# A nanobody against a DUF1811 domain protein

This site asks a binder to cover exposed nonpolar side chains while accommodating the charged ones beside them. The target, a DUF1811 domain-containing protein from Bacillales, presents helices that mix valine and aromatic rings with arginine and glutamate, next to a glycine-rich loop with accessible backbone. All structures and binding effects here are computed estimates that only experiments could confirm.

Target sequence: MRYSDMNEIELVKETERLRREAKRKVNEGKFHEVNVLEQKYYFAKSYLMNPEDIEPGTVYHVHGEAGIFKVNFVRGVMAWGYVNNQHPEVAFPIGRLYRPDWSDKGDCNE

Starting nanobody: QVQLVESGGGLVQAEGSLRLSCLVSGDPRYFNELGWYRQAPGKQREFVARIYSSGSTDYADSVRGRFTISKDNSKKTLYLQMGSLQPEDTAVYYCRLSILDSYWGQGTQVTVSS

In silico complex, binder last:
């Protein structure tokens, strides 16, 4: 079943399943398997979000990617833009974006 | 269980240098994001530096140009080379592995005397 075909209850269950499985694989030291689960998690999470909450022209960090991502536009669950103002234009699932910390304290995800 | 063990902290004079190490259990080839954070007493934990699997790095503005993050995959070790240390850098330094959740070490104390 594609995530686009799931309702909110199904998507929440899928994200919880992915997080539980990822935690198990981390505890087993199987980090290569965790990378795949992480990608699925962010994609499923994107379908739980409102694409309008991602603001064009705004800068974001992307989980697992260096640099600053400036969003040009959002289409579906994908945000399109430039990393560090460099071509080519790339796309990320919106669930993989988070806001940078504008202070010297940095971003601490608790 | 994944474990992160920091070492290399201590007391150092202002303008001095320290190198922190973090031993990470597991295969670091698959560590998407590793980082250093610090927490002074009574303050929030703050970002210092991170390194991605690609080798690219990010730094907090307060440490840019003074600190260098690196890793050695064969030794399963993350490093933070700290130079030009100031009393404001005094904190407990934590190693972080970010993979869906955050996994933290227990910290190592860095104290910079004037």
């Amino acid at each position: 079943m594609r995530y686009s075909d799931m309702n909110e209850i199904e998507l929440v269950k899928e994200t919880e399943r992915l997080r539980r499985e990822a935690k198990r694989k981390v505890n087993e030291g199987k980090f290569h398997e965790v990378n795949v689960l992480e990608q699925k998690y962010y994609f499923a999470k994107s379908y739980l979000m409102n694409p309008e909450d991602i603001e064009p022209g705004t800068v974001y960090h992307v989980h697992g990617e260096a640099g600053i991502f400036k969003v040009n536009f959002v289409r579906g669950v994908m945000a399109w833009g430039y990393v560090n103002n460099q071509h080519p234009e790339v796309a990320f699932p919106i669930g993989r974006l988070y806001r940078p910390d504008w202070s010297d304290k940095g971003d601490c995800n608790e | 269980q994944v474990q992160l063990v920091e070492s290399g902290g201590g007391l150092v004079q202002a303008e001095g240098s320290l190198r922190l190490s973090c031993l990470v259990s597991g295969d670091p080839r698959y560590f998407n994001e590793l980082g250093w954070y610090r927490q002074a007493p009574g303050k929030q934990r703050e970002f210092v530096a991170r390194i991605y699997s690609s080798g690219s790095t990010d730094y907090a503005d307060s440490v840019r140009g003074r600190f260098t993050i690196s890793k050695d995959n064969s030794k399963k070790t993350l490093y933070l080379q700290m130079g030009s240390l100031q009393p404001e850098d005094t904190a407990v330094y934590y190693c972080r592995l970010s993979i869906l959740d955050s996994y933290w070490g227990q910290g190592t104390q860095v104290t910079v005397s004037s």

Numbering is sequential along each chain rather than by an antibody scheme. Edits are always in the nanobody, and each step is compared with the reference, the best design so far.

At the start, the nanobody's CDR1 loop lies against target Phe31 and His32, and CDR2 meets the target's Gly64–Ala66 loop. CDR3 spans the helical surface, including target Arg19, Val26, Val34 and Tyr41.

## The three binding loops

Step 1 is Tyr30→Val, at a CDR1 ring that packs against target Phe31 and His32. As a result of the edit, predicted affinity falls sharply. The model finds no reliable binding arrangement. Short, branched valine probably cannot supply the reach and flat face that suit these target rings.

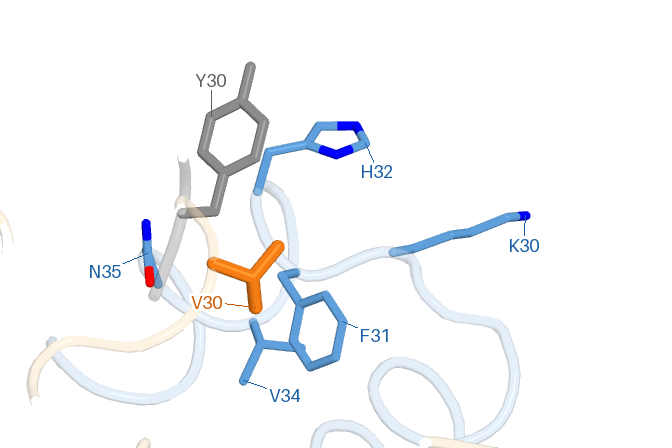
Tyr30→Val overlaid on the reference pose near target Phe31 and His32, with the old side chain gray, the new one orange and target residues blue. In every panel, a dashed line is a polar contact in that particular model; the text follows the consensus of the predictions, so the two can differ.

Step 2 combines Glu33→Ile, Ser54→Asp and Ile99→Leu. Glu33 in CDR1 grazes target Gly64, Ser54 in CDR2 has no lasting contact, and Ile99 in CDR3 rests on target Phe31 and Val34. Owing to these edits, the modelled complex weakens greatly. Its geometry becomes uncertain, and the effects of altered charge and side-chain branching cannot be separated.

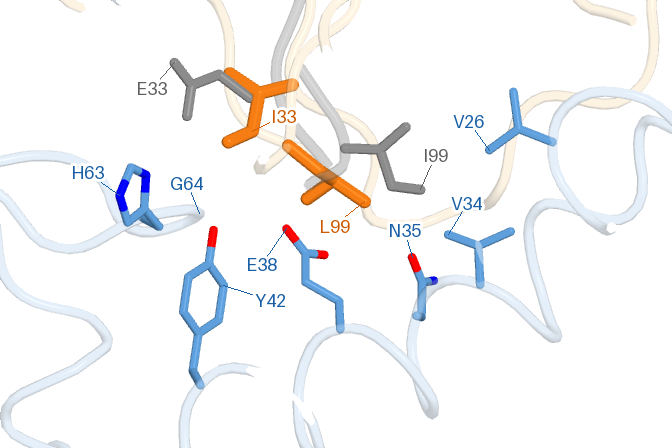
Ile99→Leu and Glu33→Ile overlaid on the reference pose, with target Val26, Val34 and Gly64.

Step 3 makes Tyr52→Gln, Leu100→Asp and Tyr103→Leu. Tyr52 in CDR2 covers target Gly64–Ala66 and hydrogen-bonds to that loop's Glu65 backbone. In CDR3, Leu100 lies against target Glu38 and Tyr41, and Tyr103 against target Val26. The combination appears highly detrimental to predicted binding. No dependable pose emerges. Losing rings could cost packing, and aspartate could repel target Glu38, but neither effect is isolated.

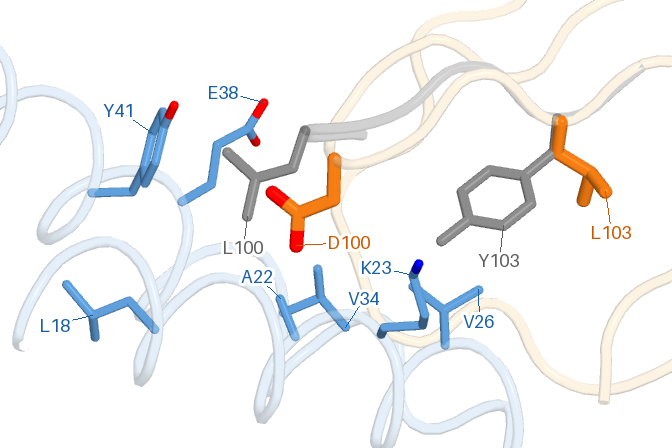
Leu100→Asp and Tyr103→Leu overlaid on the reference pose, with target Val26, Glu38 and Tyr41.

Step 4 is Asp27→Glu, at a CDR1 residue that only brushes target Phe31. The variant's predicted engagement with the target fades markedly. The model cannot place it with confidence. Contacts do not explain so large a cost for an added methylene, though aspartate may help shape the loop.

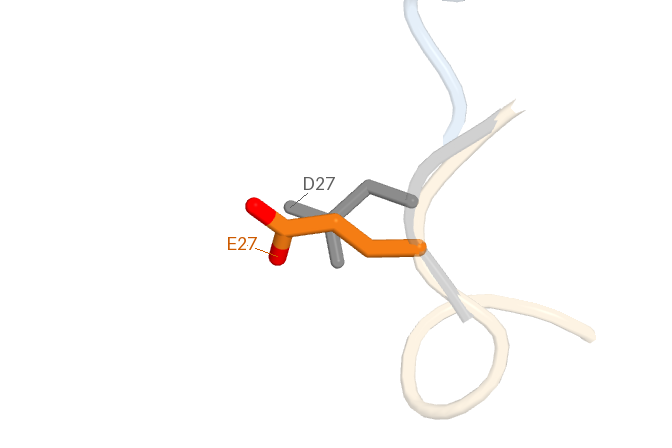
Asp27→Glu, with no target residue close enough to be drawn.

Step 5 is Asp58→Thr, where CDR2 skims target Ala66 and Gly67. In the model, the variant seems to bind about as strongly as the reference, which is retained. Threonine makes no persistent contact, while nanobody Glu33 gains a hydrogen bond to the target Gly64 backbone. The acid at position 58 seems dispensable in this design.

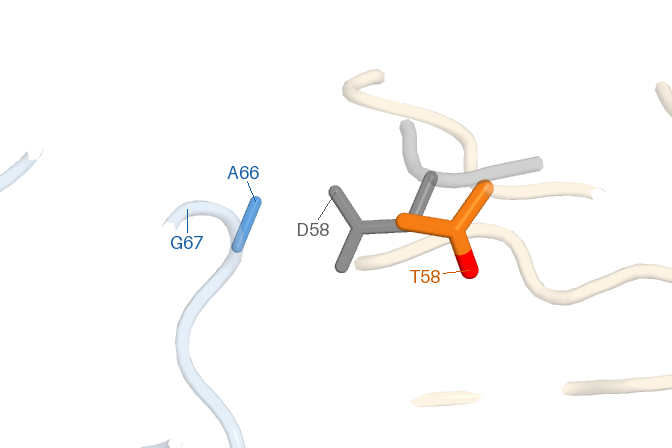
Asp58→Thr beside target Ala66 and Gly67.

## CDR3 and the helical surface

Step 6 joins Pro28→Leu in CDR1 with Ser98→Thr and Ile99→Asp in CDR3. Of the old residues, only Ile99 has steady contacts, with target Phe31 and Val34. The computed result for binding is a large loss relative to the reference. No convincing complex forms. Burying a carboxylate against nonpolar groups is a plausible cause, though the other edits may contribute.

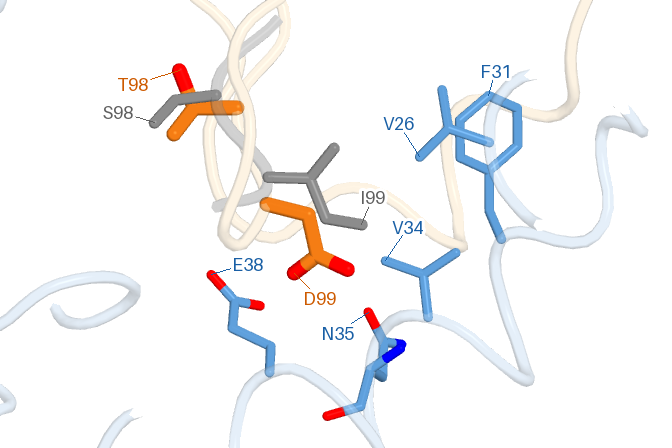
Ile99→Asp and Ser98→Thr overlaid on the reference pose, with target Phe31, Val34 and Glu38.

Step 7 makes Ser56→Tyr, Ile99→Arg and Tyr103→His. Ser56 in CDR2 lightly touches target Ala66, Ile99 sits on target Phe31 and Val34, and Tyr103 covers target Val26. With these edits, expected affinity drops steeply. The pose is unresolved. Arginine and histidine may suit the nonpolar patch poorly, but the added tyrosine could also be responsible.

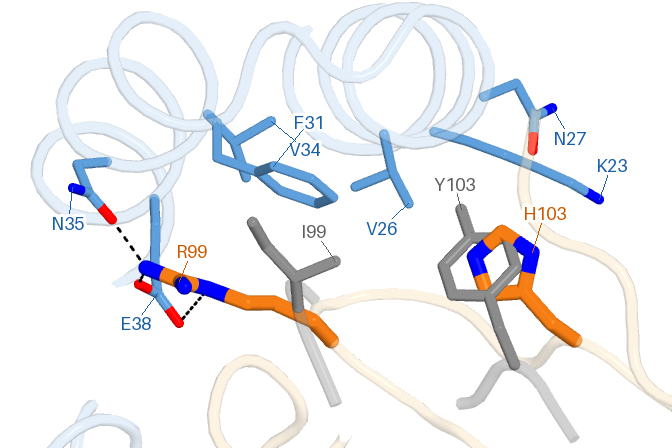
Ile99→Arg and Tyr103→His near target Val26, Phe31 and Val34.

Step 8 is Asp101→Gly, at the CDR3 residue that forms a salt bridge with target Arg19. Owing to the edit, the predicted complex weakens. The nanobody shifts, and glycine makes only glancing contact with target Arg19 and Asn109. The lost charge pair is the likely cost, perhaps compounded by a more flexible loop.

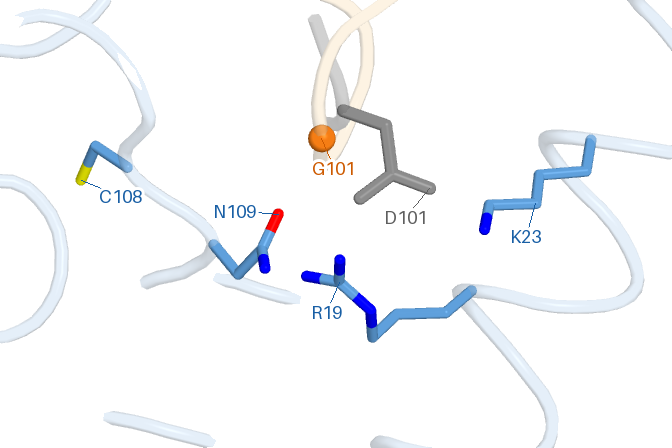
Asp101→Gly near target Arg19 and Asn109.

## CDR1 at the target's aromatic pair

Step 9 is Tyr30→His, again changing the ring against target Phe31 and His32. The edit appears detrimental to modelled binding. Histidine keeps both partners, but its smaller, more polar ring probably packs less effectively.

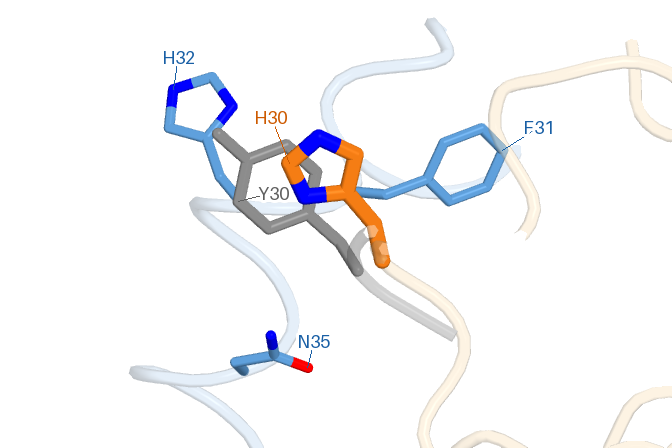
Tyr30→His beside target Phe31, His32 and Asn35.

Step 10 tries Tyr30→Arg against the same target rings. Engagement is predicted to fade drastically. No trustworthy pose remains. Since histidine costs less than either valine or arginine, the position seems to favor an aromatic ring over branching or length.

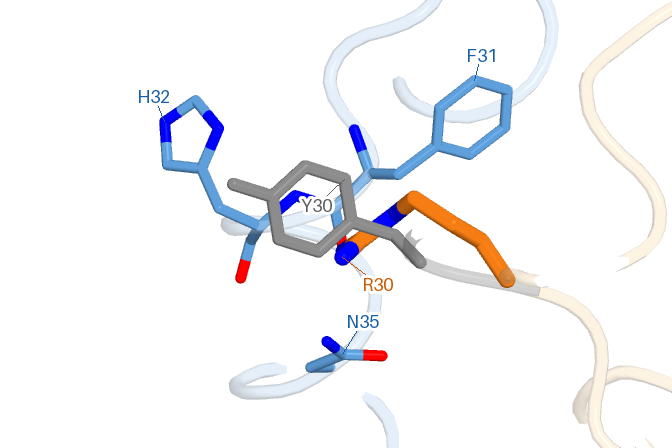
Tyr30→Arg beside target Phe31, His32 and Asn35.

## The edges of the helical patch

Step 11 is Ser98→Lys, at a CDR3 position with no regular target contact. The variant is predicted to bind more strongly and becomes the reference. Lysine makes light contact with target Glu38, Tyr42, His63 and Asp107. Elsewhere in the nanobody, Arg50 gains a salt bridge to target Asp104, and Trp104 hydrogen-bonds to the target Glu110 backbone, although Asp101 comes near that glutamate's like charge. A positive side chain plausibly complements these acidic surroundings.

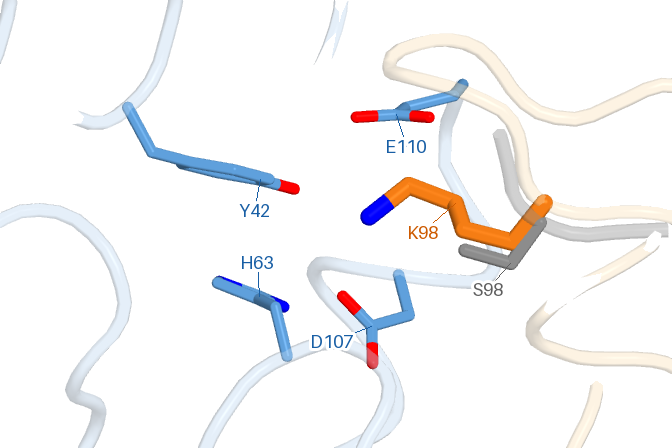
Ser98→Lys with target Tyr42, His63, Asp107 and Glu110.

Step 12 makes Lys98→Gly, Ile99→Asp and Ser102→Thr, all in CDR3. Lys98 has the light contacts just described, Ile99 now meets target Val26, Phe31 and Val34, and Ser102 hydrogen-bonds to target Glu110. Computed binding shows a heavy loss relative to the reference. The model settles on no clear arrangement. Removing the lysine and placing an acid on nonpolar surface could both hurt, but no edit is tested alone.

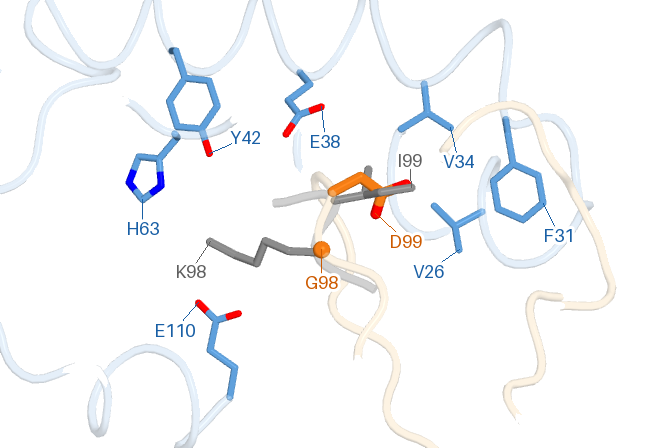
Ile99→Asp and Lys98→Gly overlaid on the reference pose, with target Phe31, Val34 and Glu38.

Step 13 is Gly26→Lys, where CDR1 just reaches target Phe31. As a result, predicted affinity increases, and this variant becomes the reference. Lysine lies along target Asn27 and hydrogen-bonds to its backbone. Nanobody Phe31 gains packing on target Val26, as do nanobody Asn32 and Glu33 on target Gly64. Meanwhile, nanobody Val2 and Ile99 leave target Val26, and Leu100 loses packing on target Arg19. The long side chain probably helps by reaching backbone that glycine cannot.

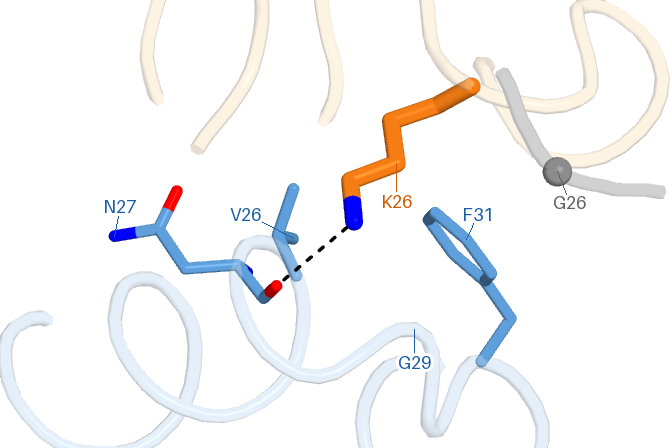
Gly26→Lys with target Val26, Asn27, Gly29 and Phe31.

Step 14 combines Phe31→Ile in CDR1 with Arg96→Tyr and Ile99→Ala in CDR3. Nanobody Phe31 packs against target Val26 and Phe31, Arg96 grazes target Glu110, and Ile99 contacts target Val34. Owing to these edits, the modelled complex strengthens, and all three are carried forward.

The pose moves. Ile31 keeps contact with target Phe31, Tyr96 has no stable partner, and Ala99 skims target Val26, Val34 and Glu38. Nanobody Val2 regains target Val26, Lys26 reaches target Gly29, and the Tyr30 backbone hydrogen-bonds to target Asn35. Nanobody Asn32 and Glu33 lose packing on target Gly64, and Glu33 loses its hydrogen bond there. Smaller side chains may let the loops seat better, but the credit belongs to the combination.

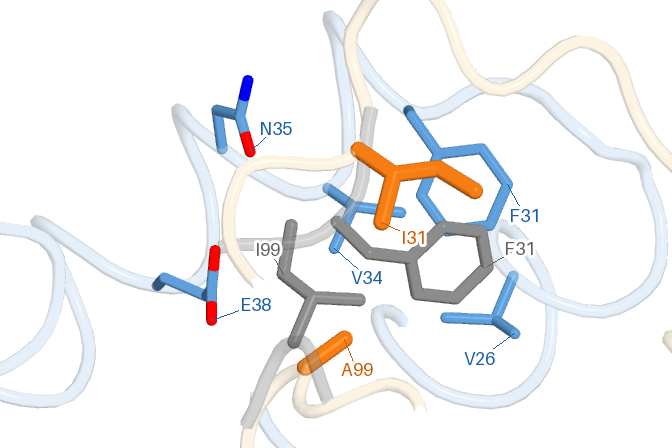
Ile99→Ala and Phe31→Ile with target Val26, Phe31, Val34 and Glu38.

## The rims of CDR1 and CDR2

Step 15 is Pro28→Ile, at a CDR1 residue without sustained target contact. The edit appears inconsequential for predicted binding and is not kept. Isoleucine also finds no partner, which probably explains the tolerance. Nanobody Lys26 gains packing on target Glu28, while Arg50 loses a hydrogen bond to target His61.

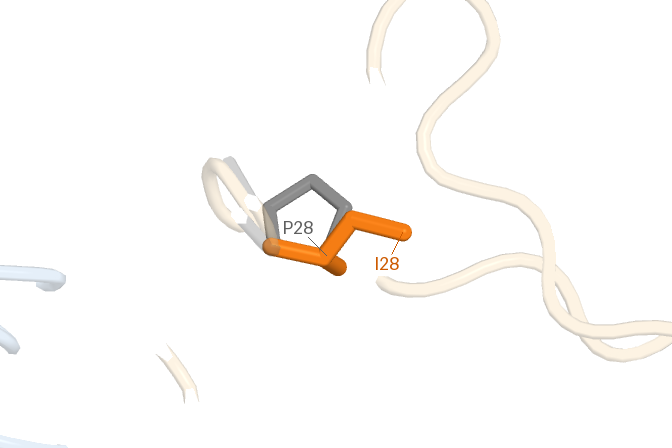
Pro28→Ile, with no target residue near enough to be shown.

Step 16 is Lys26→Gly, at the side chain that hydrogen-bonds to the target Asn27 backbone and rests on target Gly29. The variant's modelled engagement fades, so lysine stays. Glycine only brushes target Gly29 and Phe31, and the pose shifts. Hydrogen bonds disappear between nanobody Asn32 and target Gly64, and between nanobody Arg50 and target His61 and Tyr98. Lysine thus seems to steady the wider interface.

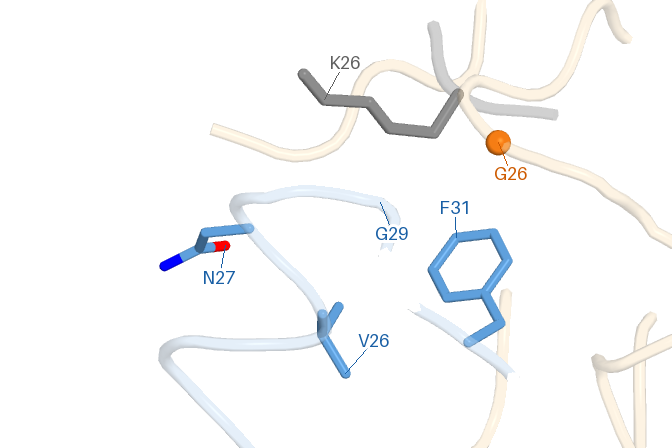
Lys26→Gly with target Val26, Asn27, Gly29 and Phe31.

Step 17 is Ser56→Asn, where CDR2 lightly touches target Ala66. The variant seems to bind about as strongly as the reference in the model and is not adopted. Asparagine packs more fully on that alanine, but this modest peripheral contact apparently adds little.

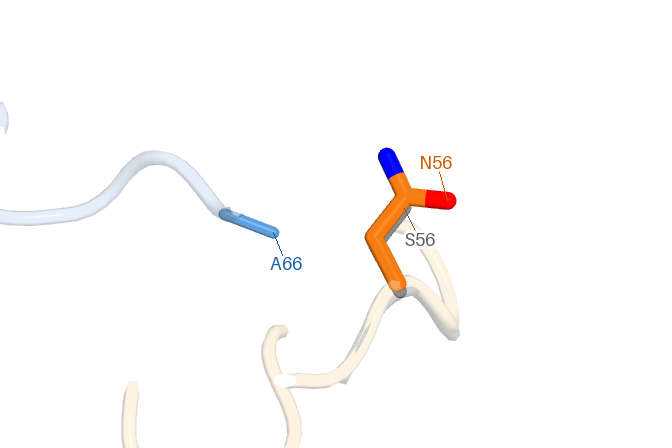
Ser56→Asn beside target Ala66.

## The complete interface

The best design is that of step 14, carrying Gly26→Lys, Phe31→Ile, Arg96→Tyr, Ser98→Lys and Ile99→Ala. It is predicted to bind far better than the start, with a confidently modelled interface.

Final nanobody: QVQLVESGGGLVQAEGSLRLSCLVSKDPRYINELGWYRQAPGKQREFVARIYSSGSTDYADSVRGRFTISKDNSKKTLYLQMGSLQPEDTAVYYCYLKALDSYWGQGTQVTVSS

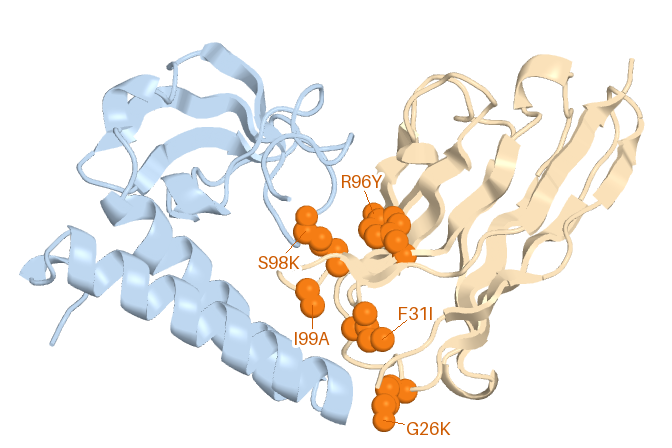
The final complex, with the target pale blue, the nanobody pale orange and side chains that differ from the start as orange spheres.

The predictions favor a large aromatic ring at nanobody position 30 against target Phe31 and His32, and an acid at 101 opposite target Arg19. They also favor lysine at 26, reaching the target Asn27 backbone, and at 98, although the latter is not among the final model's firm contacts.

Nonpolar cover of the helices comes from nanobody Val2 and Tyr103 on target Val26, Ile31 and Leu97 on target Phe31, and Leu100 on target Arg19, Glu38, Tyr41 and Tyr42. Nanobody Asn32, Tyr52 and Asp58 hydrogen-bond to the backbone of the target's Gly64–Gly67 loop, while Arg50 bonds to target His61 and Tyr98. Most of these roles rest on modelled contacts rather than isolated edits.

The predictions argue against replacing nanobody Tyr30, lengthening Asp27, or reducing Lys26 or Asp101 to glycine. Charge at nanobody position 99 is also suspect and alanine is accommodated, though both were tried only alongside other edits.